Q: The target is a bacterial cupin domain-containing protein: MRVTRIYTGDDGKTHAEEYDVPLTSQRGATELSDPVDVASVQFRRTSPDYFIDWHTAPRRQYVITLAGESEVEIGDGSVIRLHPGHILLAEDTTGQGHISRAVGVDDRISIFLPLVEQ

The starting binder is a nanobody: QVQLVESGGGVVQPGRSLRLSCAASGFTVGDLNMGWYRQAPGKQRELVARIIPYDDDINYADSVKGRFTISRDNSKNTMYLQMNSLKPEDTAVYYCAAIEIDSDGVAEQHWGQGTQVTVSS

Structure prediction before any mutation:
């Protein structure tokens, strides 16, 4: 189960890494991760006109794309595609941030899950 | 309503200086992510400088580091861009922008109308 994490590097720019969620427990036919506490769940429908230039994440949050497509441009100019089934962990709460834009002509359906602050 | 009005653009010779102003209304300068962007003819709009209110974090494009300085004056509700040692490649329409992020984490982008800066020999 792949997650793309974006974060602020030492250069003040957004970097990305990809990792697989550790599924450390098994109960019968089900493998589980350790639970992650979230503060809320927010459901969003976003039009294909969506574009926000360089900005930081307002808080640490998961963004899960269910339908439609968007992209995130980061500090080195590389682009992350947010397709259906994609899981983003946005942690670039300082620095340059990233650009967000819609792709295609369809509405994006997504879920935002802010993490509990530790 | 967030409104942004740029001023201070003009035509100058290389090596000269200009100071751009962005008068803000509908919010307090210092509460939102703000920045200066520029767009040269036939090119995409690019970040020049920005300031984040969280830690007064400031970022500059590599092409302007050491020459440009972003600042703000809360008493005048105005953001500035001091542009020194101007080069012909700095020629562009300059925009100020503010990104309003509400308590639900939804971002909206606001732009000024732009001010032309022309650096010509």

Where do they meet?

A: Every structure and outcome here is computed, and none is measured. Numbering runs sequentially along each chain, without an antibody scheme.

The site is mostly loops, centred on the target's stretch from Phe51 to Arg59. In the binder's CDR3 loop, Ile99 rests against target Ile52, Asp53 and His55, Ile101 against target Pro58, and Ala107 against target Ile52. The backbone of binder residues 103 to 105 hydrogen-bonds to target Gln42, Arg44 and Arg59, and binder Gln109 to the backbone of target Asp53.

Q: Would swapping proline 53 to threonine and tyrosine 54 to phenylalanine, in CDR2, hurt the binder's grip?

A: No, predicted binding improves greatly, and this mutant becomes the current lead. Binder position 53 has no steady contact before or after. Tyr54 has none either, but Phe54 lies against target Gly12 and Gly95. Glycines leave backbone exposed, which may suit a ring without a hydroxyl, though either swap could be responsible. Binder Tyr37 also gains contact with target Phe51.

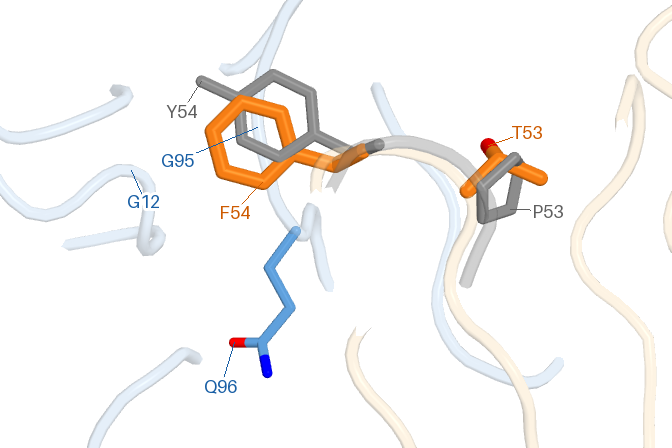
Proline 53 to threonine and tyrosine 54 to phenylalanine, with old side chains in gray laid onto the new pose, new ones in orange, and target Gly12, Gly95 and Gln96 in blue. The close-ups each come from a single predicted structure, whose polar contacts are dashed; the text follows the consensus of the predictions, so the two can differ.

Q: Is the mutant with isoleucine 52 to leucine and phenylalanine 54 to asparagine tighter or looser than the current lead?

A: Looser, by prediction. Binder Ile52 sits against target Trp54, which leucine only grazes. The small, polar asparagine loses target Gly12 and hardly reaches Gly95. Both swaps seem to thin the packing of CDR2.

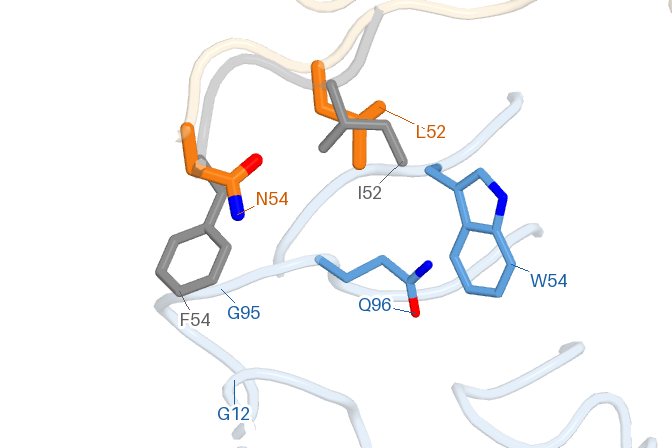
Isoleucine 52 to leucine and phenylalanine 54 to asparagine, beside target Gly12, Trp54, Gly95 and Gln96.

Q: Is arginine 50 to leucine, with glutamate 108 to methionine, a gain or a loss?

A: A predicted gain, and both swaps carry forward. In CDR2, Leu50 keeps arginine's packing against target Asp53 and Trp54 but gives up the salt bridge to Asp53. In CDR3, either residue at 108 only brushes target Ile52. These contacts do not explain the improvement.

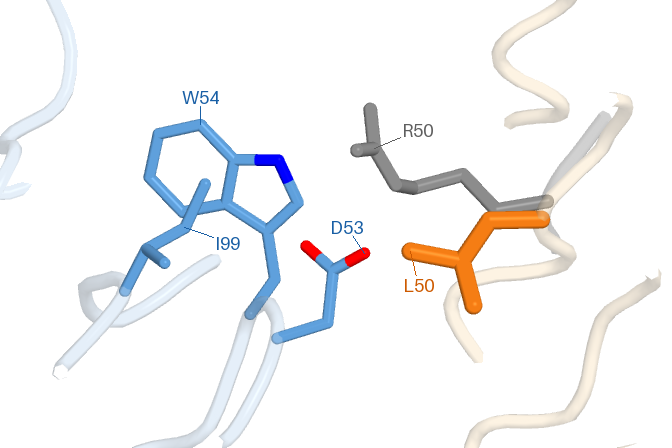
Arginine 50 to leucine, beside target Asp53, Trp54 and Ile99.

Q: Would glycine 105 to valine and valine 106 to tyrosine weaken the hold?

A: Yes, predicted binding falls sharply. Binder Gly105 makes a backbone hydrogen bond to target Arg44, whereas valine only skims that residue and its surroundings. Position 106 stays marginal, and binder Asp104 loses its backbone bond to target Arg59. The bulkier pair may distort this part of CDR3.

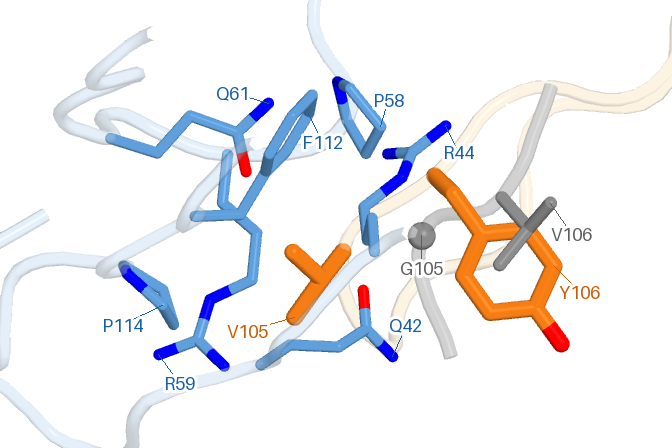
Glycine 105 to valine and valine 106 to tyrosine, near target Gln42, Arg44, Pro58 and Arg59.

Q: Does isoleucine 101 to tyrosine, with aspartate 104 to leucine, make it tighter or looser?

A: Much looser in the model. Tyr101 keeps isoleucine's contacts with target His55 and Pro58, adds Thr56 and Ala57, and hydrogen-bonds to the Thr56 backbone. Binder position 104, however, loses its backbone bond to target Arg59. Removing a negative charge near that arginine may outweigh the added packing.

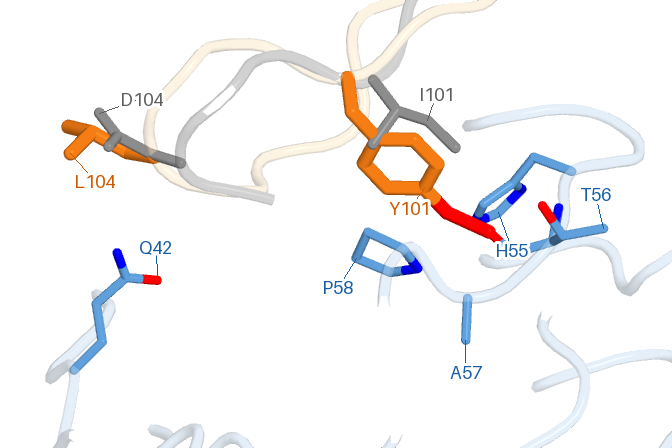
Isoleucine 101 to tyrosine and aspartate 104 to leucine, with target Gln42, His55, Thr56, Ala57 and Pro58.

Q: Do isoleucine 101 to valine and serine 103 to tyrosine amount to a gain or a loss?

A: A computed loss. Val101 still meets target His55 and Pro58, and Tyr103 gains a backbone bond to target Arg59, which serine only grazes. The cost may lie elsewhere: binder Tyr37 leaves target Phe51, and binder Asp104 loses its backbone bond to target Gln42.

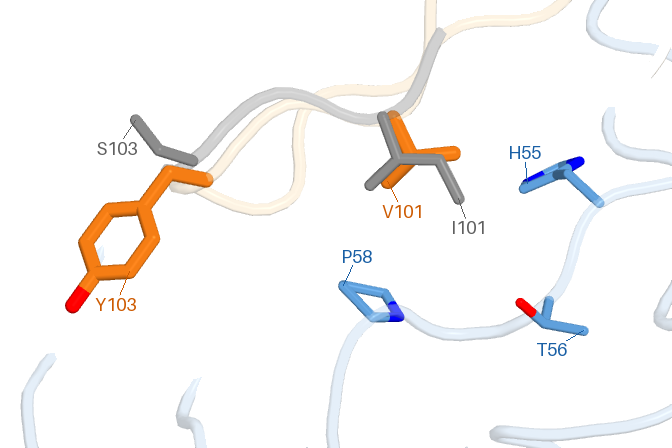
Isoleucine 101 to valine and serine 103 to tyrosine, with target His55, Thr56 and Pro58.

Q: Would phenylalanine 54 to serine and isoleucine 99 to tyrosine hurt the grip?

A: Yes, the prediction is far worse. The mutant cannot be placed reliably on the target, so its contacts are unknown. Serine removes the ring covering target Gly12 and Gly95, and tyrosine may be too large where binder Ile99 meets target Asp53, but both explanations are tentative.

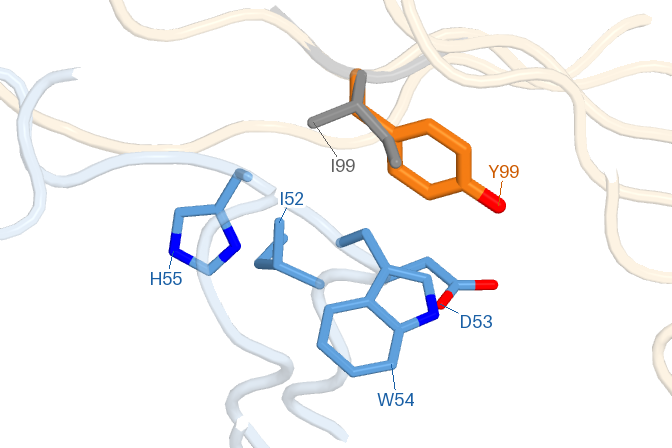
Isoleucine 99 to tyrosine, with target Ile52, Asp53, Trp54 and His55.

Q: Is leucine 50 to arginine, with isoleucine 99 to valine, tighter or looser?

A: Tighter, as modelled, and it becomes the current lead. Arg50 restores the salt bridge to target Asp53 and stays against Trp54. The smaller Val99 keeps target Asp53 and adds His55, although binder Ile101 eases off target His55 and Pro58. Charge pairing and a better fit at 99 may both contribute.

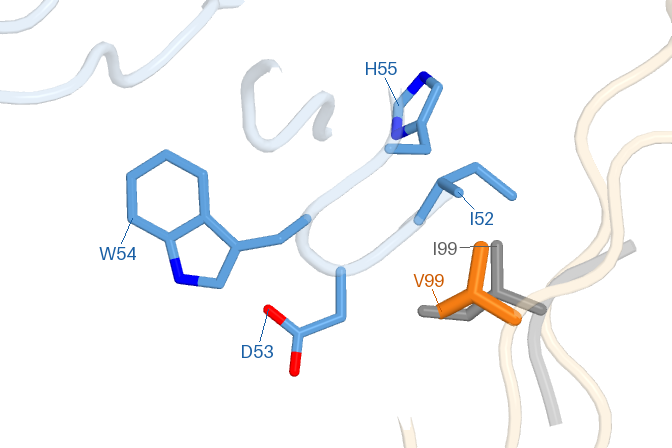
Isoleucine 99 to valine, with target Ile52, Asp53, Trp54 and His55.

Q: Does binding gain or lose from arginine 50 to tyrosine and isoleucine 52 to lysine?

A: It is predicted to lose heavily. Tyr50 touches target Asp53 and Trp54 without a salt bridge. Lys52 stays on target Trp54 and trades packing against Gln96 for a hydrogen bond. A charged lysine may be a poor substitute for isoleucine's compact, nonpolar surface, though its effect is not isolated.

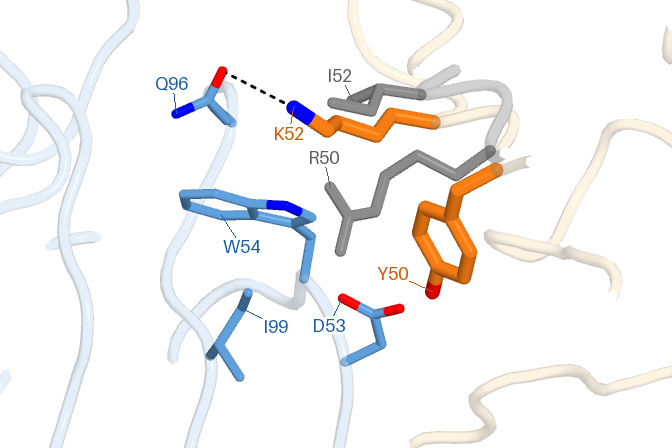
Arginine 50 to tyrosine and isoleucine 52 to lysine, beside target Asp53, Trp54 and Gln96.

Q: Would methionine 108 to tyrosine and glutamine 109 to valine weaken binding?

A: Yes, by a large predicted margin. Position 108 remains peripheral. Binder Gln109 lies against target Phe51 and Ile52 and hydrogen-bonds to the Asp53 backbone, while valine keeps only target Ile52. Glutamine's reach and its amide are probably both missed.

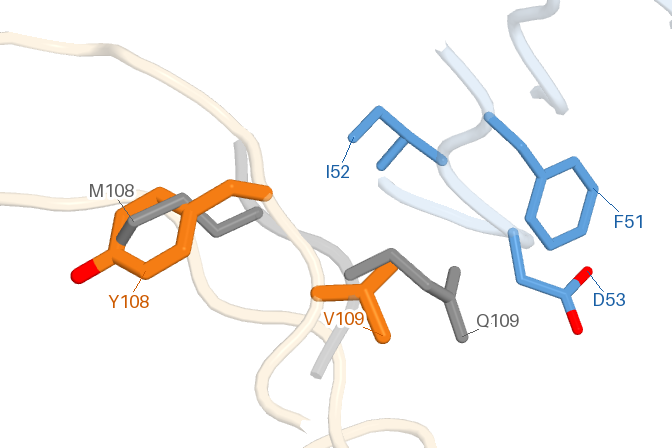
Methionine 108 to tyrosine and glutamine 109 to valine, beside target Phe51, Ile52 and Asp53.

Q: Tighter or looser with isoleucine 52 to valine and isoleucine 101 to proline?

A: Looser, the prediction says. The shorter Val52 scarcely reaches target Trp54 and Gln96, and Pro101 loses isoleucine's light contacts around target Pro58. Binder Asp104 also loses its bond to target Arg59, perhaps because proline constrains the loop.

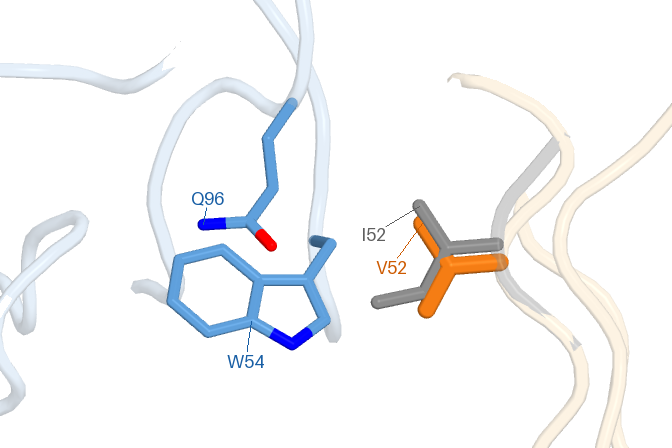
Isoleucine 52 to valine, beside target Trp54 and Gln96.

Q: Is isoleucine 101 to glutamate, with aspartate 104 to asparagine, a gain or a loss?

A: A large predicted loss. Glu101 meets target Pro58 more fully than isoleucine does, but Asn104 has no lasting contact, giving up the backbone bond to target Arg59. The negative charge may be better placed near that arginine than against a nonpolar proline.

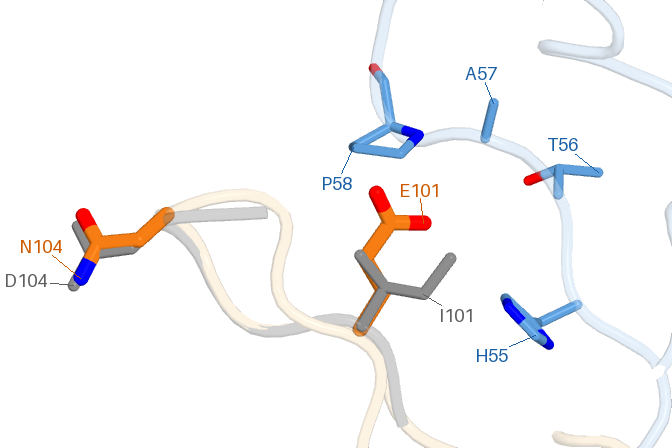
Isoleucine 101 to glutamate and aspartate 104 to asparagine, with target His55, Thr56, Ala57 and Pro58.

Q: Would arginine 50 to histidine and asparagine 59 to isoleucine hurt the hold?

A: Yes, modelled binding is far weaker. His50 packs against target Asp53 and Trp54, but a hydrogen bond replaces the salt bridge. In CDR2, Ile59 settles on target Trp54, which asparagine only brushes, while binder Phe54 loses target Gln96. A mostly neutral histidine may partner aspartate less well.

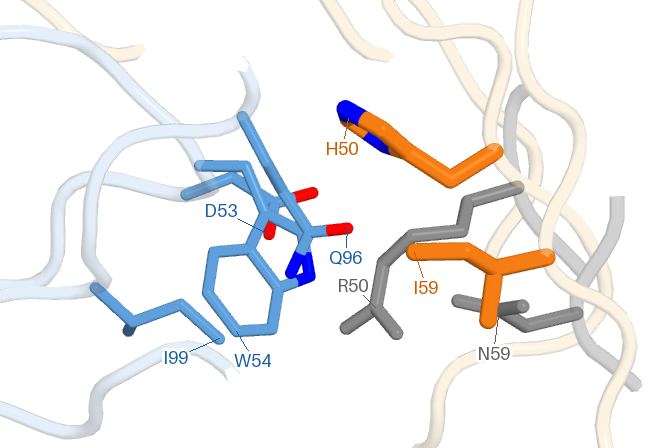
Arginine 50 to histidine and asparagine 59 to isoleucine, beside target Asp53, Trp54 and Gln96.

Q: Is arginine 50 to histidine tighter or looser when paired with glutamine 109 to valine?

A: Far looser than the current lead, by prediction. His50 keeps only a hydrogen bond to target Asp53, and Val109 loses target Phe51 and the Asp53 backbone. That aspartate seems less well held at both its side chain and its backbone.

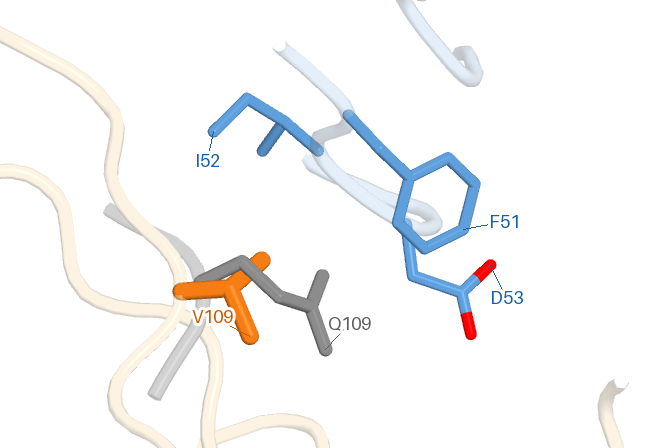
Glutamine 109 to valine, beside target Phe51, Ile52 and Asp53.

Q: Gain or loss for isoleucine 52 to tyrosine with glutamine 109 to valine?

A: A large computed loss. Tyr52 packs against target Trp54 and hydrogen-bonds to it, but leaves Gln96. Val109 again retains only target Ile52. Every mutant carrying this valine fares badly, which casts suspicion on it without isolating it.

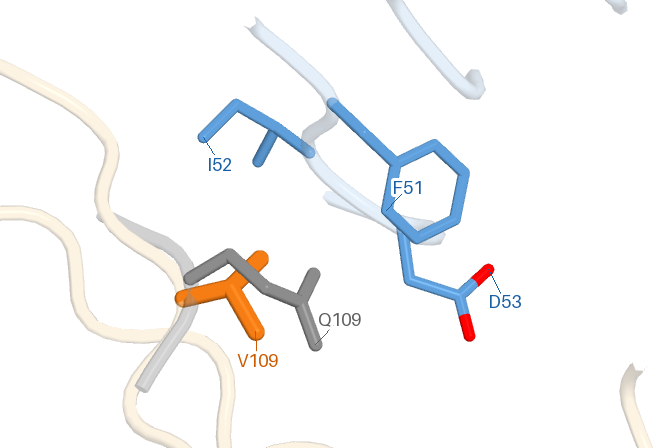
Glutamine 109 to valine, with target Phe51, Ile52 and Asp53.

Q: Would isoleucine 52 to valine and glycine 105 to asparagine hurt the grip?

A: No, binding is expected to hold about steady. Val52 only grazes target Trp54, and binder Asp104 loses its bond to target Arg59. However, Asn105 rests against target Pro58 and Arg59, which glycine hardly touches, and this may compensate. The current lead is unchanged.

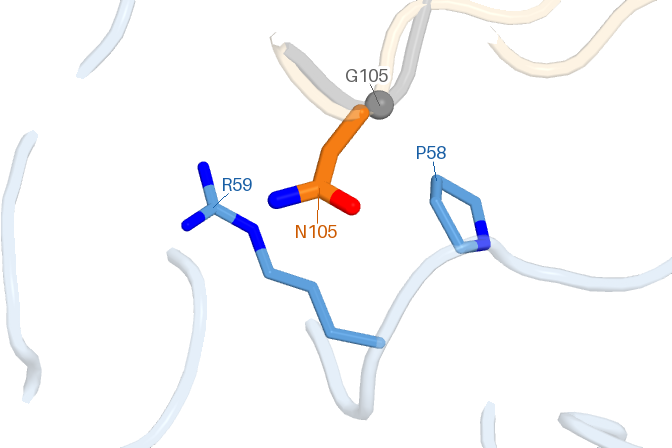
Glycine 105 to asparagine, beside target Pro58 and Arg59.

Q: Is arginine 50 to histidine, with glutamine 109 to threonine, tighter or looser?

A: Looser in the prediction. His50 again trades the salt bridge for a hydrogen bond. Thr109 loses glutamine's packing and bonds to the backbone of target Phe51 instead of Asp53. The drop is smaller than with His50 and Val109, suggesting that a polar side chain suits 109 better.

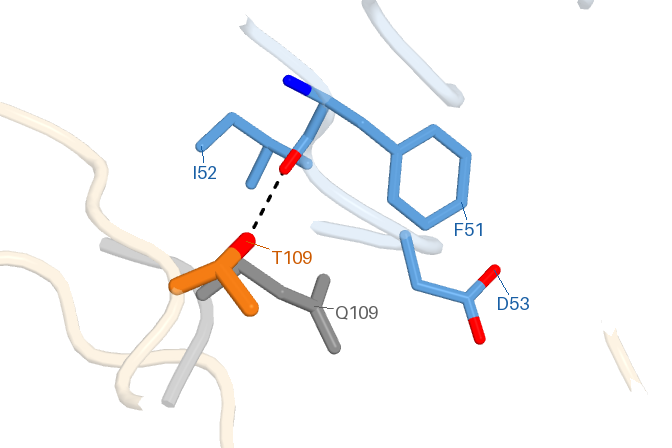
Glutamine 109 to threonine, beside target Phe51, Ile52 and Asp53.

Q: Which design ranks highest overall?

A: The one carrying proline 53 to threonine, tyrosine 54 to phenylalanine, isoleucine 99 to valine and glutamate 108 to methionine, with Arg50 as at the start. It is predicted to bind far better than the starting binder, with a confidently modelled interface: QVQLVESGGGVVQPGRSLRLSCAASGFTVGDLNMGWYRQAPGKQRELVARIITFDDDINYADSVKGRFTISRDNSKNTMYLQMNSLKPEDTAVYYCAAVEIDSDGVAMQHWGQGTQVTVSS

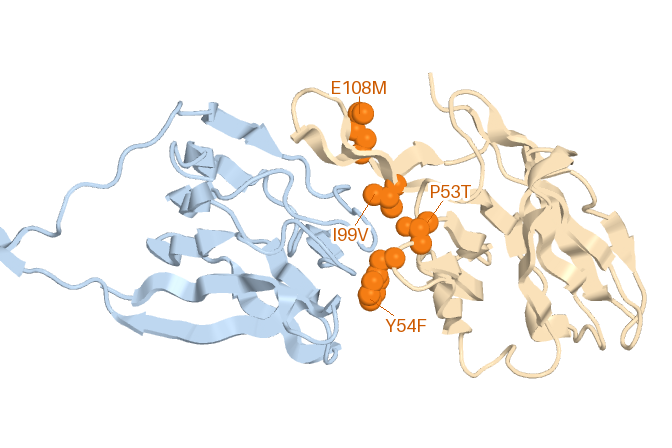
The whole final complex, with the target in pale blue, the binder in pale orange and side chains that differ from the start as orange spheres.

Q: What does this target want from a binder?

A: The predictions favor surrounding target Asp53 and Trp54. Binder Arg50 supplies a salt bridge, though leucine also appears there in an improved mutant. Binder Gln109 and Tyr37 hydrogen-bond to target Asp53 and join binder Trp111 against target Phe51, while binder Asn33 bonds to the backbone of target Trp54.

They also favor well-fitted nonpolar side chains on the binder: Ile52 against target Trp54 and Gln96, Phe54 over target Gly12 and Gly95, and a compact Val99 by target Asp53 and His55. Aspartate is preferred at binder 104, near target Arg59.

Since the swaps come in pairs, individual blame is uncertain. Still, the predictions argue against histidine or tyrosine at binder 50, small polar residues at 54, tyrosine at 99, valine at 105 with tyrosine at 106, and replacing Asp104 or Gln109, even when the mutant adds contacts elsewhere.